Q: What is the starting design, and how does it sit on its target?

A: It is a nanobody against the bacterial enamine deaminase RidA.

Target sequence: MASKRQVVNIPGLAHRAPIPNGAKIGNMVFSSAISGRDTETDKLPEEPDRQAEALFRNIRTFMKNAGATPDNIAHMTVFLKEEKLRDSINKEWVKMFPDEKDRPARHAVTGELRGGMLFQIELIAVL

Starting nanobody: DVQLVESGGGLVQPGGSLRLSCAASESIFGFAFMAWYRQGPGEQRELVAVINRAGFALYADSVKGRFTISRDNAKNMVYLLMSNLRPEDTAVYYCNRLFSGPWGQGTQVTVSS

Predicted complex (target, then binder):
């Protein structure tokens, strides 16, 4: 089994820190924190539902660039600025994973997020 | 830079068990993924196990069912419980963050009759 990481990036969503958006190692894919910045406008939508939409578009792009689809996602850790924002994530979650019997595991944590970020997601996928 | 110190290696017979420990110089809660790697003689370093901050773990096929990774965020510790050890598990074992180095000295595990 090759142990070398293959970098996975989302064009236009580079971190300020010197880290990639994620890495693929063998059949496993890991993301760093993915934000809801809209890569077409280069803006962070202020409205929660719009920021969540952009976040889930960025997840789809990440999965595509990893050679995978959202069906390969095994676990998401969701960071919320505040608890009520969970509803905006749930709207996008059921769109991406409409079958109740075929959803990833999920763990949500509330906490401080810098700038205007309302959400971040870290994920694990298995091909 | 975080410093990671591996320990708990040693000489063990086939079928035996060892528990490796990794002590971090600062909080590991902020690290999305912690991992164990190993490197056998003349081999490339390979990923053995990875665990996210919530405790969800994945394993290389070669160790699945025999090894268990865990993390204690309060103690800044990562563990690898190895059971039913085989000669091919002989390697230097390293703990690290998934996305960055540097590497520690590692801990030698030798499985031999």
């Amino acid at each position: 089994m090759a142990s070398k990481r293959q970098v996975v990036n989302i064009p236009g969503l580079a971190h300020r820190a010197p880290i990639p958006n994620g890495a693929k190692i063998g059949n496993m894919v890991f993301s760093s924190a993915i934000s809801g910045r809209d890569t077409e406008t280069d803006k962070l939508p202020e409205e929660p539902d719009r920021q969540a939409e952009a976040l889930f578009r960025n997840i789809r792009t990440f999965m595509k660039n990893a050679g995978a689809t959202p069906d390969n996602i095994a676990h998401m850790t969701v960071f919320l600025k505040e608890e009520k924002l969970r509803d905006s994530i749930n709207k996008e979650w059921v769109k991406m994973f409409p079958d109740e019997k075929d959803r990833p595991a999920r763990h949500a944590v509330t906490g401080e997020l810098r700038g205007g970020m309302l959400f971040q997601i870290e994920l694990i996928a298995v091909l | 830079d975080v410093q990671l110190v591996e320990s708990g290696g040693g000489l063990v017979q086939p079928g035996g068990s060892l528990r490796l420990s990794c002590a971090a110089s600062e909080s590991i809660f902020g690290f999305a993924f912690m991992a164990w790697y190993r490197q056998g003689p003349g081999e490339q370093r390979e990923l053995v196990a990875v665990i996210n901050r919530a405790g969800f773990a994945l394993y290389a096929d070669s160790v699945k069912g025999r090894f268990t990774i865990s993390r204690d965020n309060a103690k800044n510790m990562v563990y690898l419980l190895m059971s039913n050890l085989r000669p091919e598990d002989t390697a230097v074992y390293y703990c690290n963050r998934l996305f960055s180095g540097p590497w520690g000295q590692g801990t030698q595990v030798t499985v031999s009759s």

All structures and binding outcomes here are computational predictions, and none has been measured. Numbering runs sequentially along each chain, without an antibody numbering scheme.

The nanobody lies across the target's strands. Its F33 in CDR1, framework L47, V50 and L58 in CDR2, and L98 and F99 in CDR3 cover a largely hydrophobic patch that includes target I25, M28, F30 and I124. Elsewhere in CDR2, N52 hydrogen-bonds to target H75, R53 forms a salt bridge with target E122, A54 touches target H107, and F56 rests against target A74, H75 and I124. This design is the current lead, and each new design is built on and compared with whichever leads at the time.

Q: What does N52K+R53Y do in CDR2?

A: It is predicted to impair binding greatly, and no reliable pose emerges. The pair replaces both the asparagine bonded to target H75 and the arginine paired with target E122. Tyrosine cannot supply that charge, and lysine is longer than asparagine, so either substitution could be responsible.

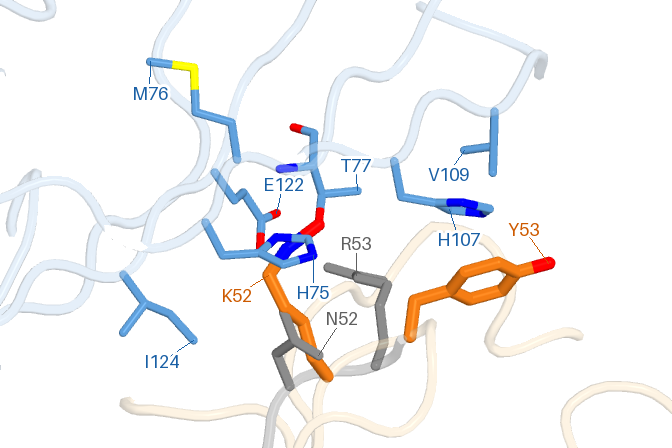
N52K+R53Y near target H75, T77 and E122, with old side chains gray, new ones orange and target residues blue. Each close-up shows one of several predicted models, with close polar atoms joined by dashes; some don't hold up in repeat predictions, and the text doesn't count them.

Q: And A54K, in the same loop?

A: It comes out far behind in the prediction. Alanine sits against target H107, while the lysine variant has no dependable placement. A long, charged side chain may be hard to accommodate there.

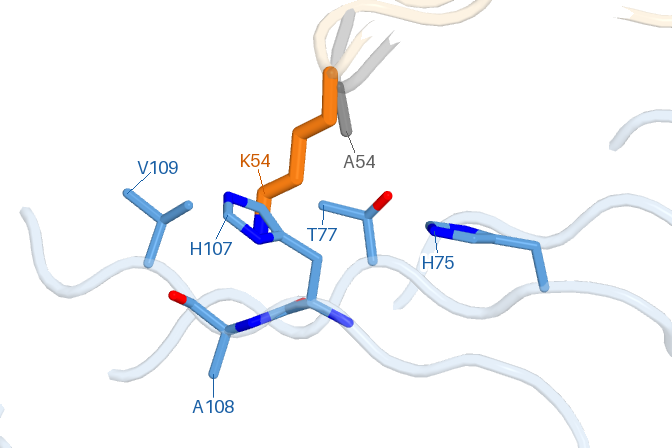
A54K laid onto the earlier design's pose, beside target H75, T77 and H107.

Q: How does L58F fare, further along CDR2?

A: The prediction puts it far behind, with its position on the target uncertain. Leucine fits among target M28, F30, I124 and V126. Phenylalanine is also hydrophobic, so the likely trouble is the size and rigidity of its ring.

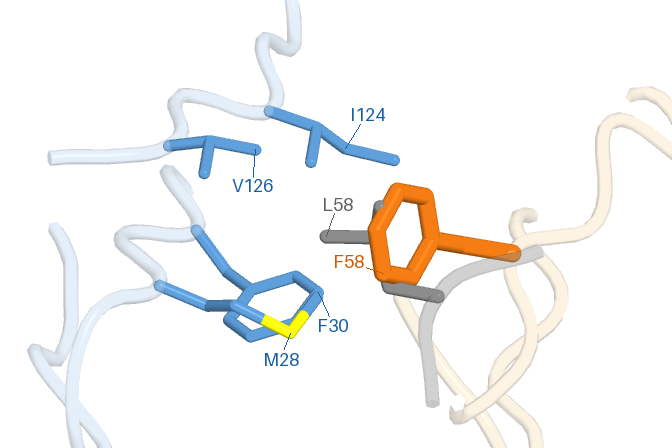
L58F among target M28, F30, I124 and V126.

Q: What about L58F+F99I, which also alters CDR3?

A: This too is predicted to impair binding severely, and gives no trustworthy pose. F99 normally covers target G22, A23, F30, S31 and S32. Since L58F does comparable harm alone, little can be learned about isoleucine at 99.

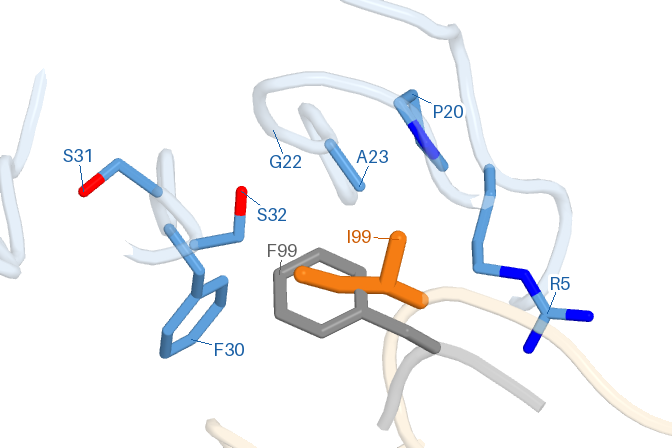
The F99I substitution near target A23, F30, S31 and S32.

Q: What happens with F33Y in CDR1?

A: It is predicted to improve binding and becomes the current lead. The ring keeps its contacts with target F30 and I124, and the residue now also touches target S31 and hydrogen-bonds to the backbone of target S31 and L123. The added hydroxyl appears to find polar partners beside the hydrophobic patch without sacrificing any packing.

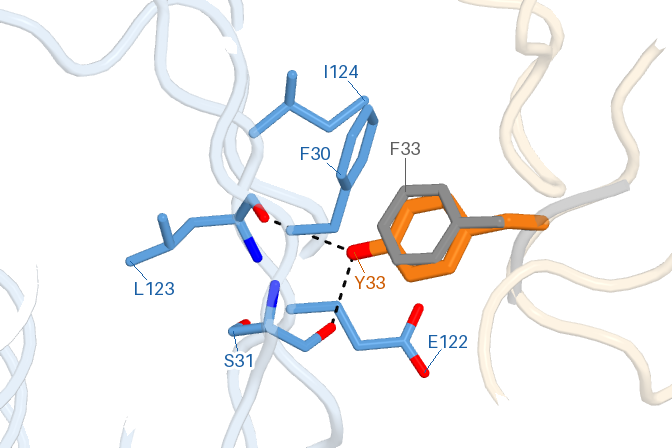
F33Y with target F30, S31, L123 and I124.

Q: How does A54V+L58V compare?

A: It comes out far ahead in the prediction, and both valines join Y33 in the current lead. V54 touches target H107, as alanine did. Position 58 keeps target M28 and I124 but trades target V126 for F30. A fuller side chain at 54 or a shorter one at 58 may seat CDR2 better, but their contributions cannot be separated.

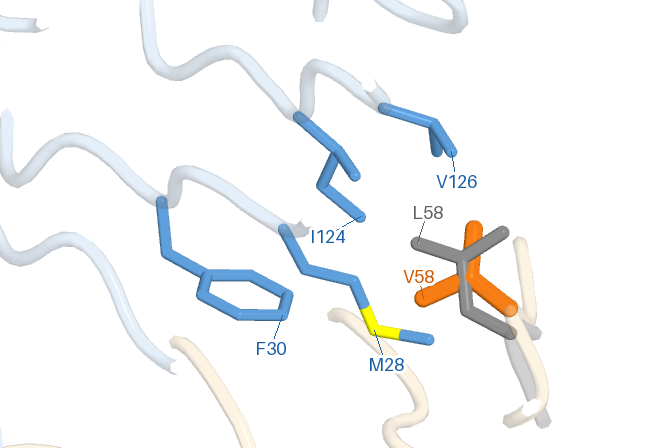
The L58V substitution with target M28, F30, I124 and V126.

Q: What is the effect of Y33M+F99L?

A: The pair is predicted to impair binding. Methionine still reaches target F30 and I124 but loses tyrosine's backbone hydrogen bonds. Leucine at 99 keeps target A23 and S32 while giving up G22, F30 and S31. Either loss could matter, and the current lead stays.

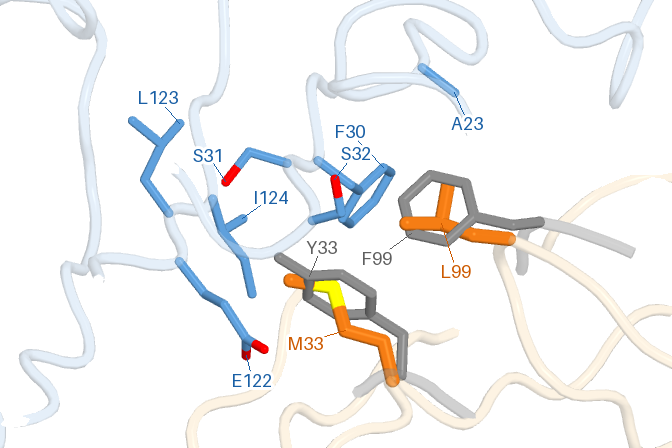
Y33M+F99L near target A23, F30, S31, S32 and I124.

Q: And Y33L by itself?

A: It falls behind in the prediction. Leucine touches only target F30 and cannot make the hydroxyl's hydrogen bonds. The nanobody's L47 also loses the contact with target F30 it has in the current lead, and F99 loses target G22 and S31. This suggests that tyrosine helps hold its neighbours in place.

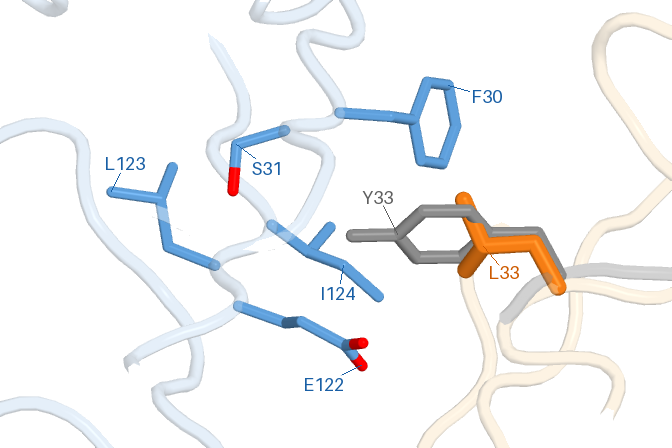
Y33L beside target F30, S31, L123 and I124.

Q: What comes of Y33T+L98W, across CDR1 and CDR3?

A: Predicted binding is greatly impaired, and the pose is unresolved. Threonine is probably too short to reach tyrosine's backbone partners, while tryptophan may crowd the spot where L98 meets target I25 and F30. The blame cannot be assigned to either alone.

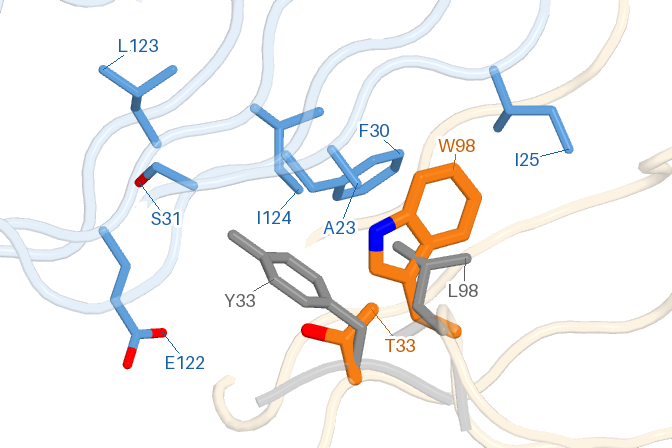
Y33T+L98W near target I25, F30, S31 and I124.

Q: How does N52H+V58L do?

A: It lands far behind in the prediction, without a reliable placement. A ring replaces the small amide bonded to target H75, and the longer leucine returns beside target M28, F30 and I124. Leucine allows a defined pose in the starting design, which casts suspicion on histidine, though the surroundings now differ.

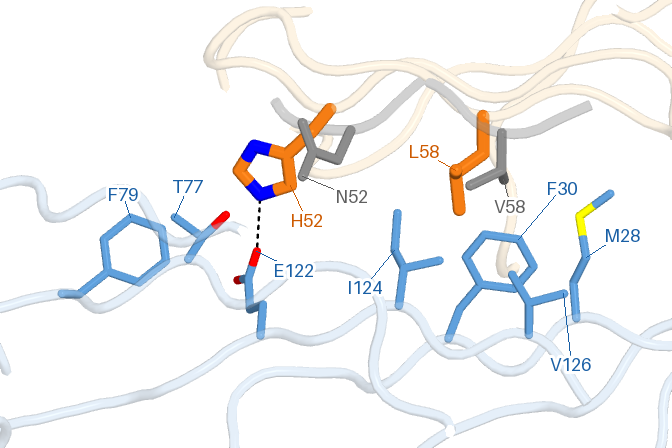
N52H+V58L near target M28, F30, T77, E122 and I124.

Q: What about Y33G+F56D?

A: It is predicted to impair binding sharply, and no convincing complex forms. Glycine removes the side chain at 33 altogether. Aspartate puts a charge where F56 lies against target A74 and H75, and shielding that charge from water could be costly. Both aromatic rings go at once, so their roles are confounded.

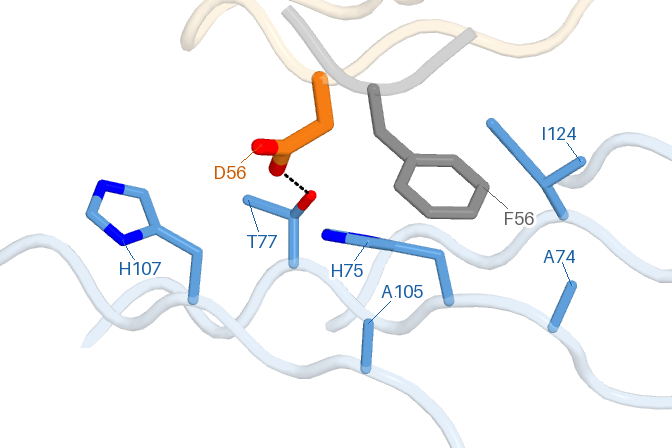
The F56D substitution near target A74, H75, A105 and I124.

Q: What does N52Y do on its own?

A: It comes out far behind in the prediction. Tyrosine touches target H75, T77, E122 and I124 and hydrogen-bonds to T77 and E122. However, asparagine's hydrogen bond to target H75 is gone, and the nanobody's V58 loses target I124. The large ring may displace the loop, so a wider set of contacts need not mean a better fit.

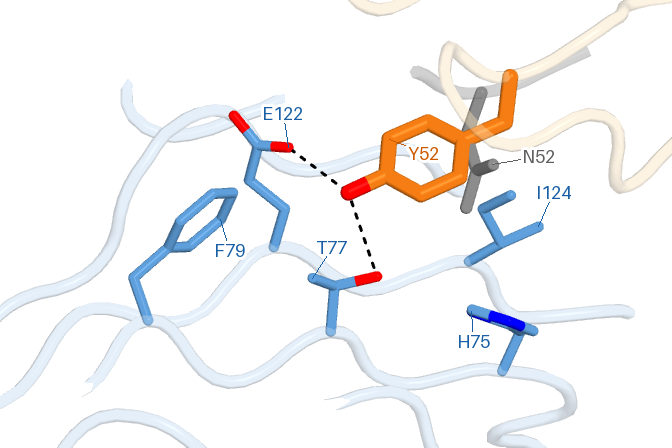
N52Y with target H75, T77, E122 and I124.

Q: And F56H+V58L, both in CDR2?

A: A large impairment of binding is predicted, with no dependable pose. Histidine offers target A74 and H75 a smaller, more polar ring, and leucine adds length beside target M28 and F30. Both designs containing V58L fare badly, but each carries another substitution that could explain it.

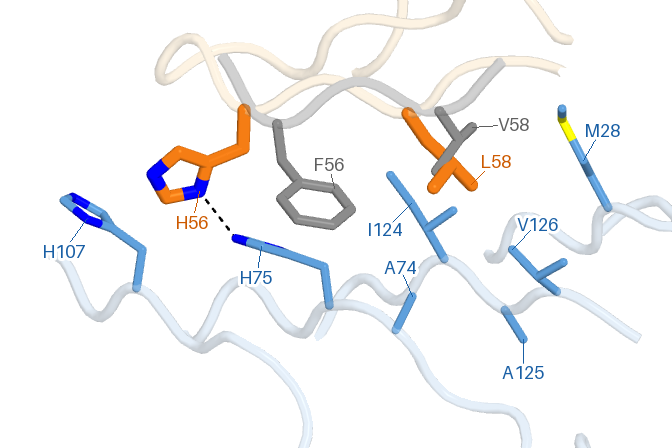
F56H+V58L near target M28, A74, H75 and I124.

Q: How does F56Y compare?

A: Predicted binding is essentially unchanged, so F56 stays. Tyrosine keeps target A74 and H75 and adds I124, while the nanobody's L47 loses target F30. Unlike at 33, the hydroxyl gains no hydrogen bond to the target, which may explain why it brings no benefit.

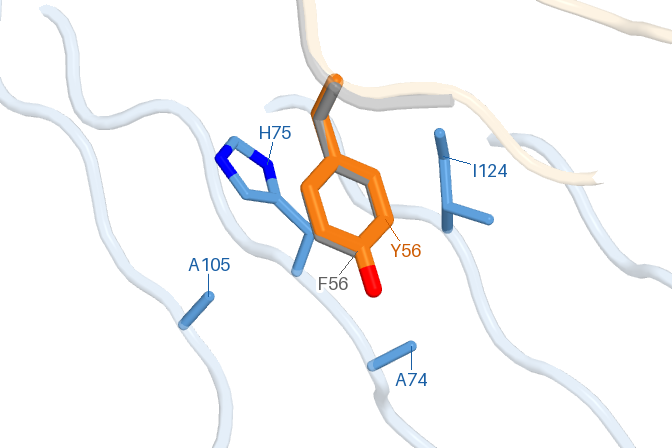
F56Y beside target A74, H75, A105 and I124.

Q: What about F99W in CDR3?

A: It comes out about level in the prediction and is not carried forward. Tryptophan keeps target G22, A23, S31 and S32 and exchanges F30 for P20. There seems to be room for a larger ring here, but no reward for it.

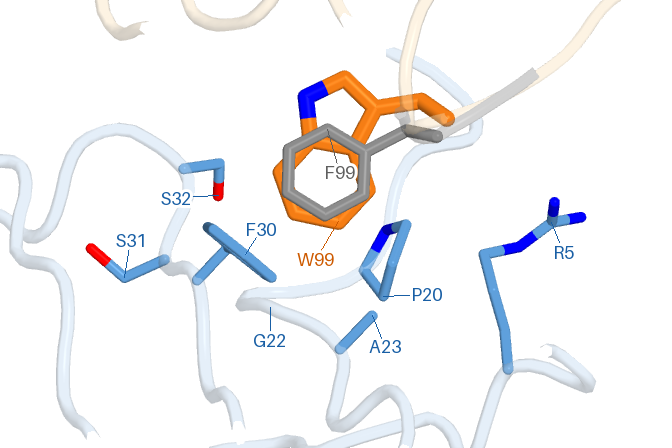
F99W near target P20, G22, A23, F30 and S32.

Q: What happens with L98F+F99L?

A: The pair is predicted to impair binding. F98 meets target I25 and F30, as leucine does, but L99 only grazes target R5 and A23. The nanobody's L47 loses target F30, and its V58 loses target I124. The interface seems to loosen beyond CDR3, though either substitution could cause that.

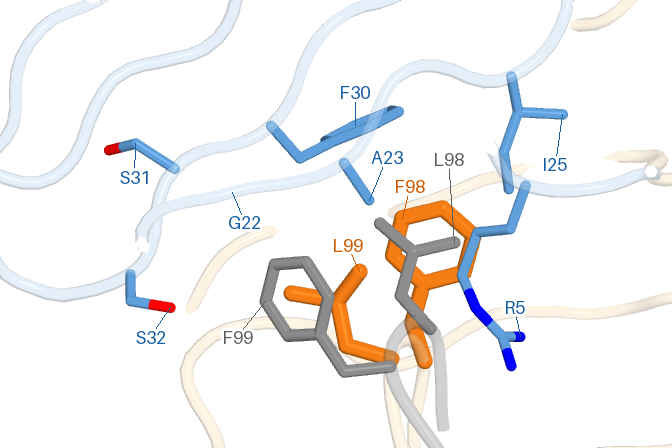
L98F+F99L near target R5, A23, I25 and F30.

Q: And F29S+F99L, in CDR1 and CDR3?

A: It comes out ahead in the prediction and becomes the current lead. Position 29 has no consistent target contact before or after, and L99 only brushes target R5, A23, F30, S31 and S32. Elsewhere, F56 gains target A105, and the backbone of L98 hydrogen-bonds to target R5. The substituted residues' own contacts do not explain the gain. The loops may settle differently, but neither substitution is tested alone.

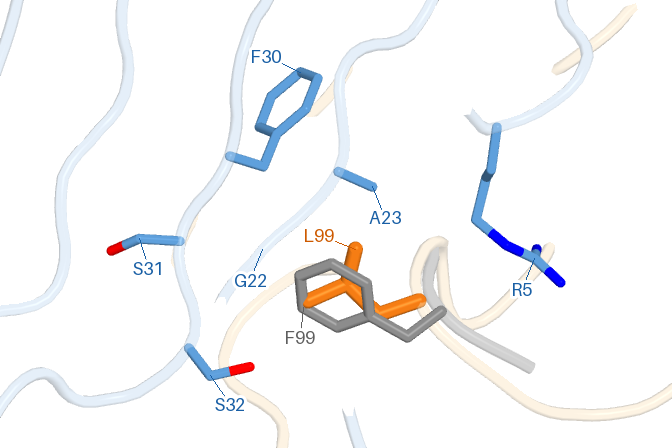
The F99L substitution near target R5, A23, F30, S31 and S32.

Q: Which design is best overall?

A: That one, carrying F29S+F33Y+A54V+L58V+F99L. It is predicted to bind far better than the start, with a confidently modelled interface. Its framework also meets the target's N-terminus: Q44 touches target A2, Y37 touches target S3, and the backbones of R45 and L47 hydrogen-bond to that serine.

Final nanobody: DVQLVESGGGLVQPGGSLRLSCAASESISGFAYMAWYRQGPGEQRELVAVINRVGFAVYADSVKGRFTISRDNAKNMVYLLMSNLRPEDTAVYYCNRLLSGPWGQGTQVTVSS

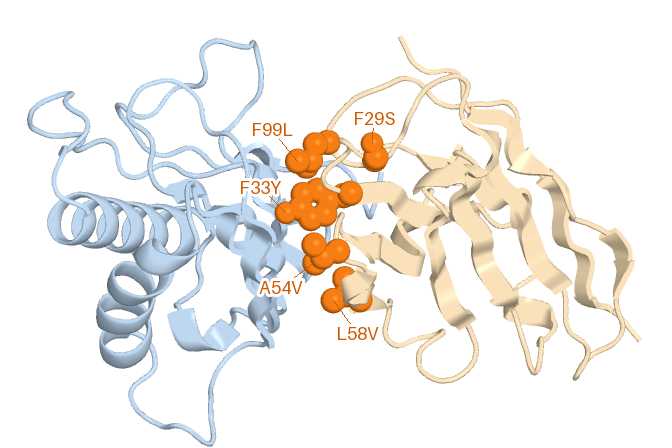
The whole final complex, with the target pale blue, the nanobody pale orange and side chains that differ from the start as orange spheres.

Q: What does this target want from a binder?

A: The predictions favor closely fitting hydrophobic side chains over target I25, M28, F30 and I124, supplied here by L47, V50, V58 and L98. The clearest single gain is tyrosine at 33, which combines ring packing with hydrogen bonds to the target backbone.

In CDR2, they favor keeping the compact N52 bonded to target H75, phenylalanine or tyrosine at 56, and valines at 54 and 58, whose benefit is shown only as a pair. R53 and its salt bridge to target E122 remain in every lead, although that position is never changed alone. Position 99 is more forgiving, accepting phenylalanine, tryptophan or, alongside S29, leucine.

They disfavor losing the tyrosine at 33, placing lysine at 54, and putting a large ring at 52 or 58. Designs with aspartate or histidine at 56, or an aromatic residue at 98, also fall behind, though always with a second substitution present.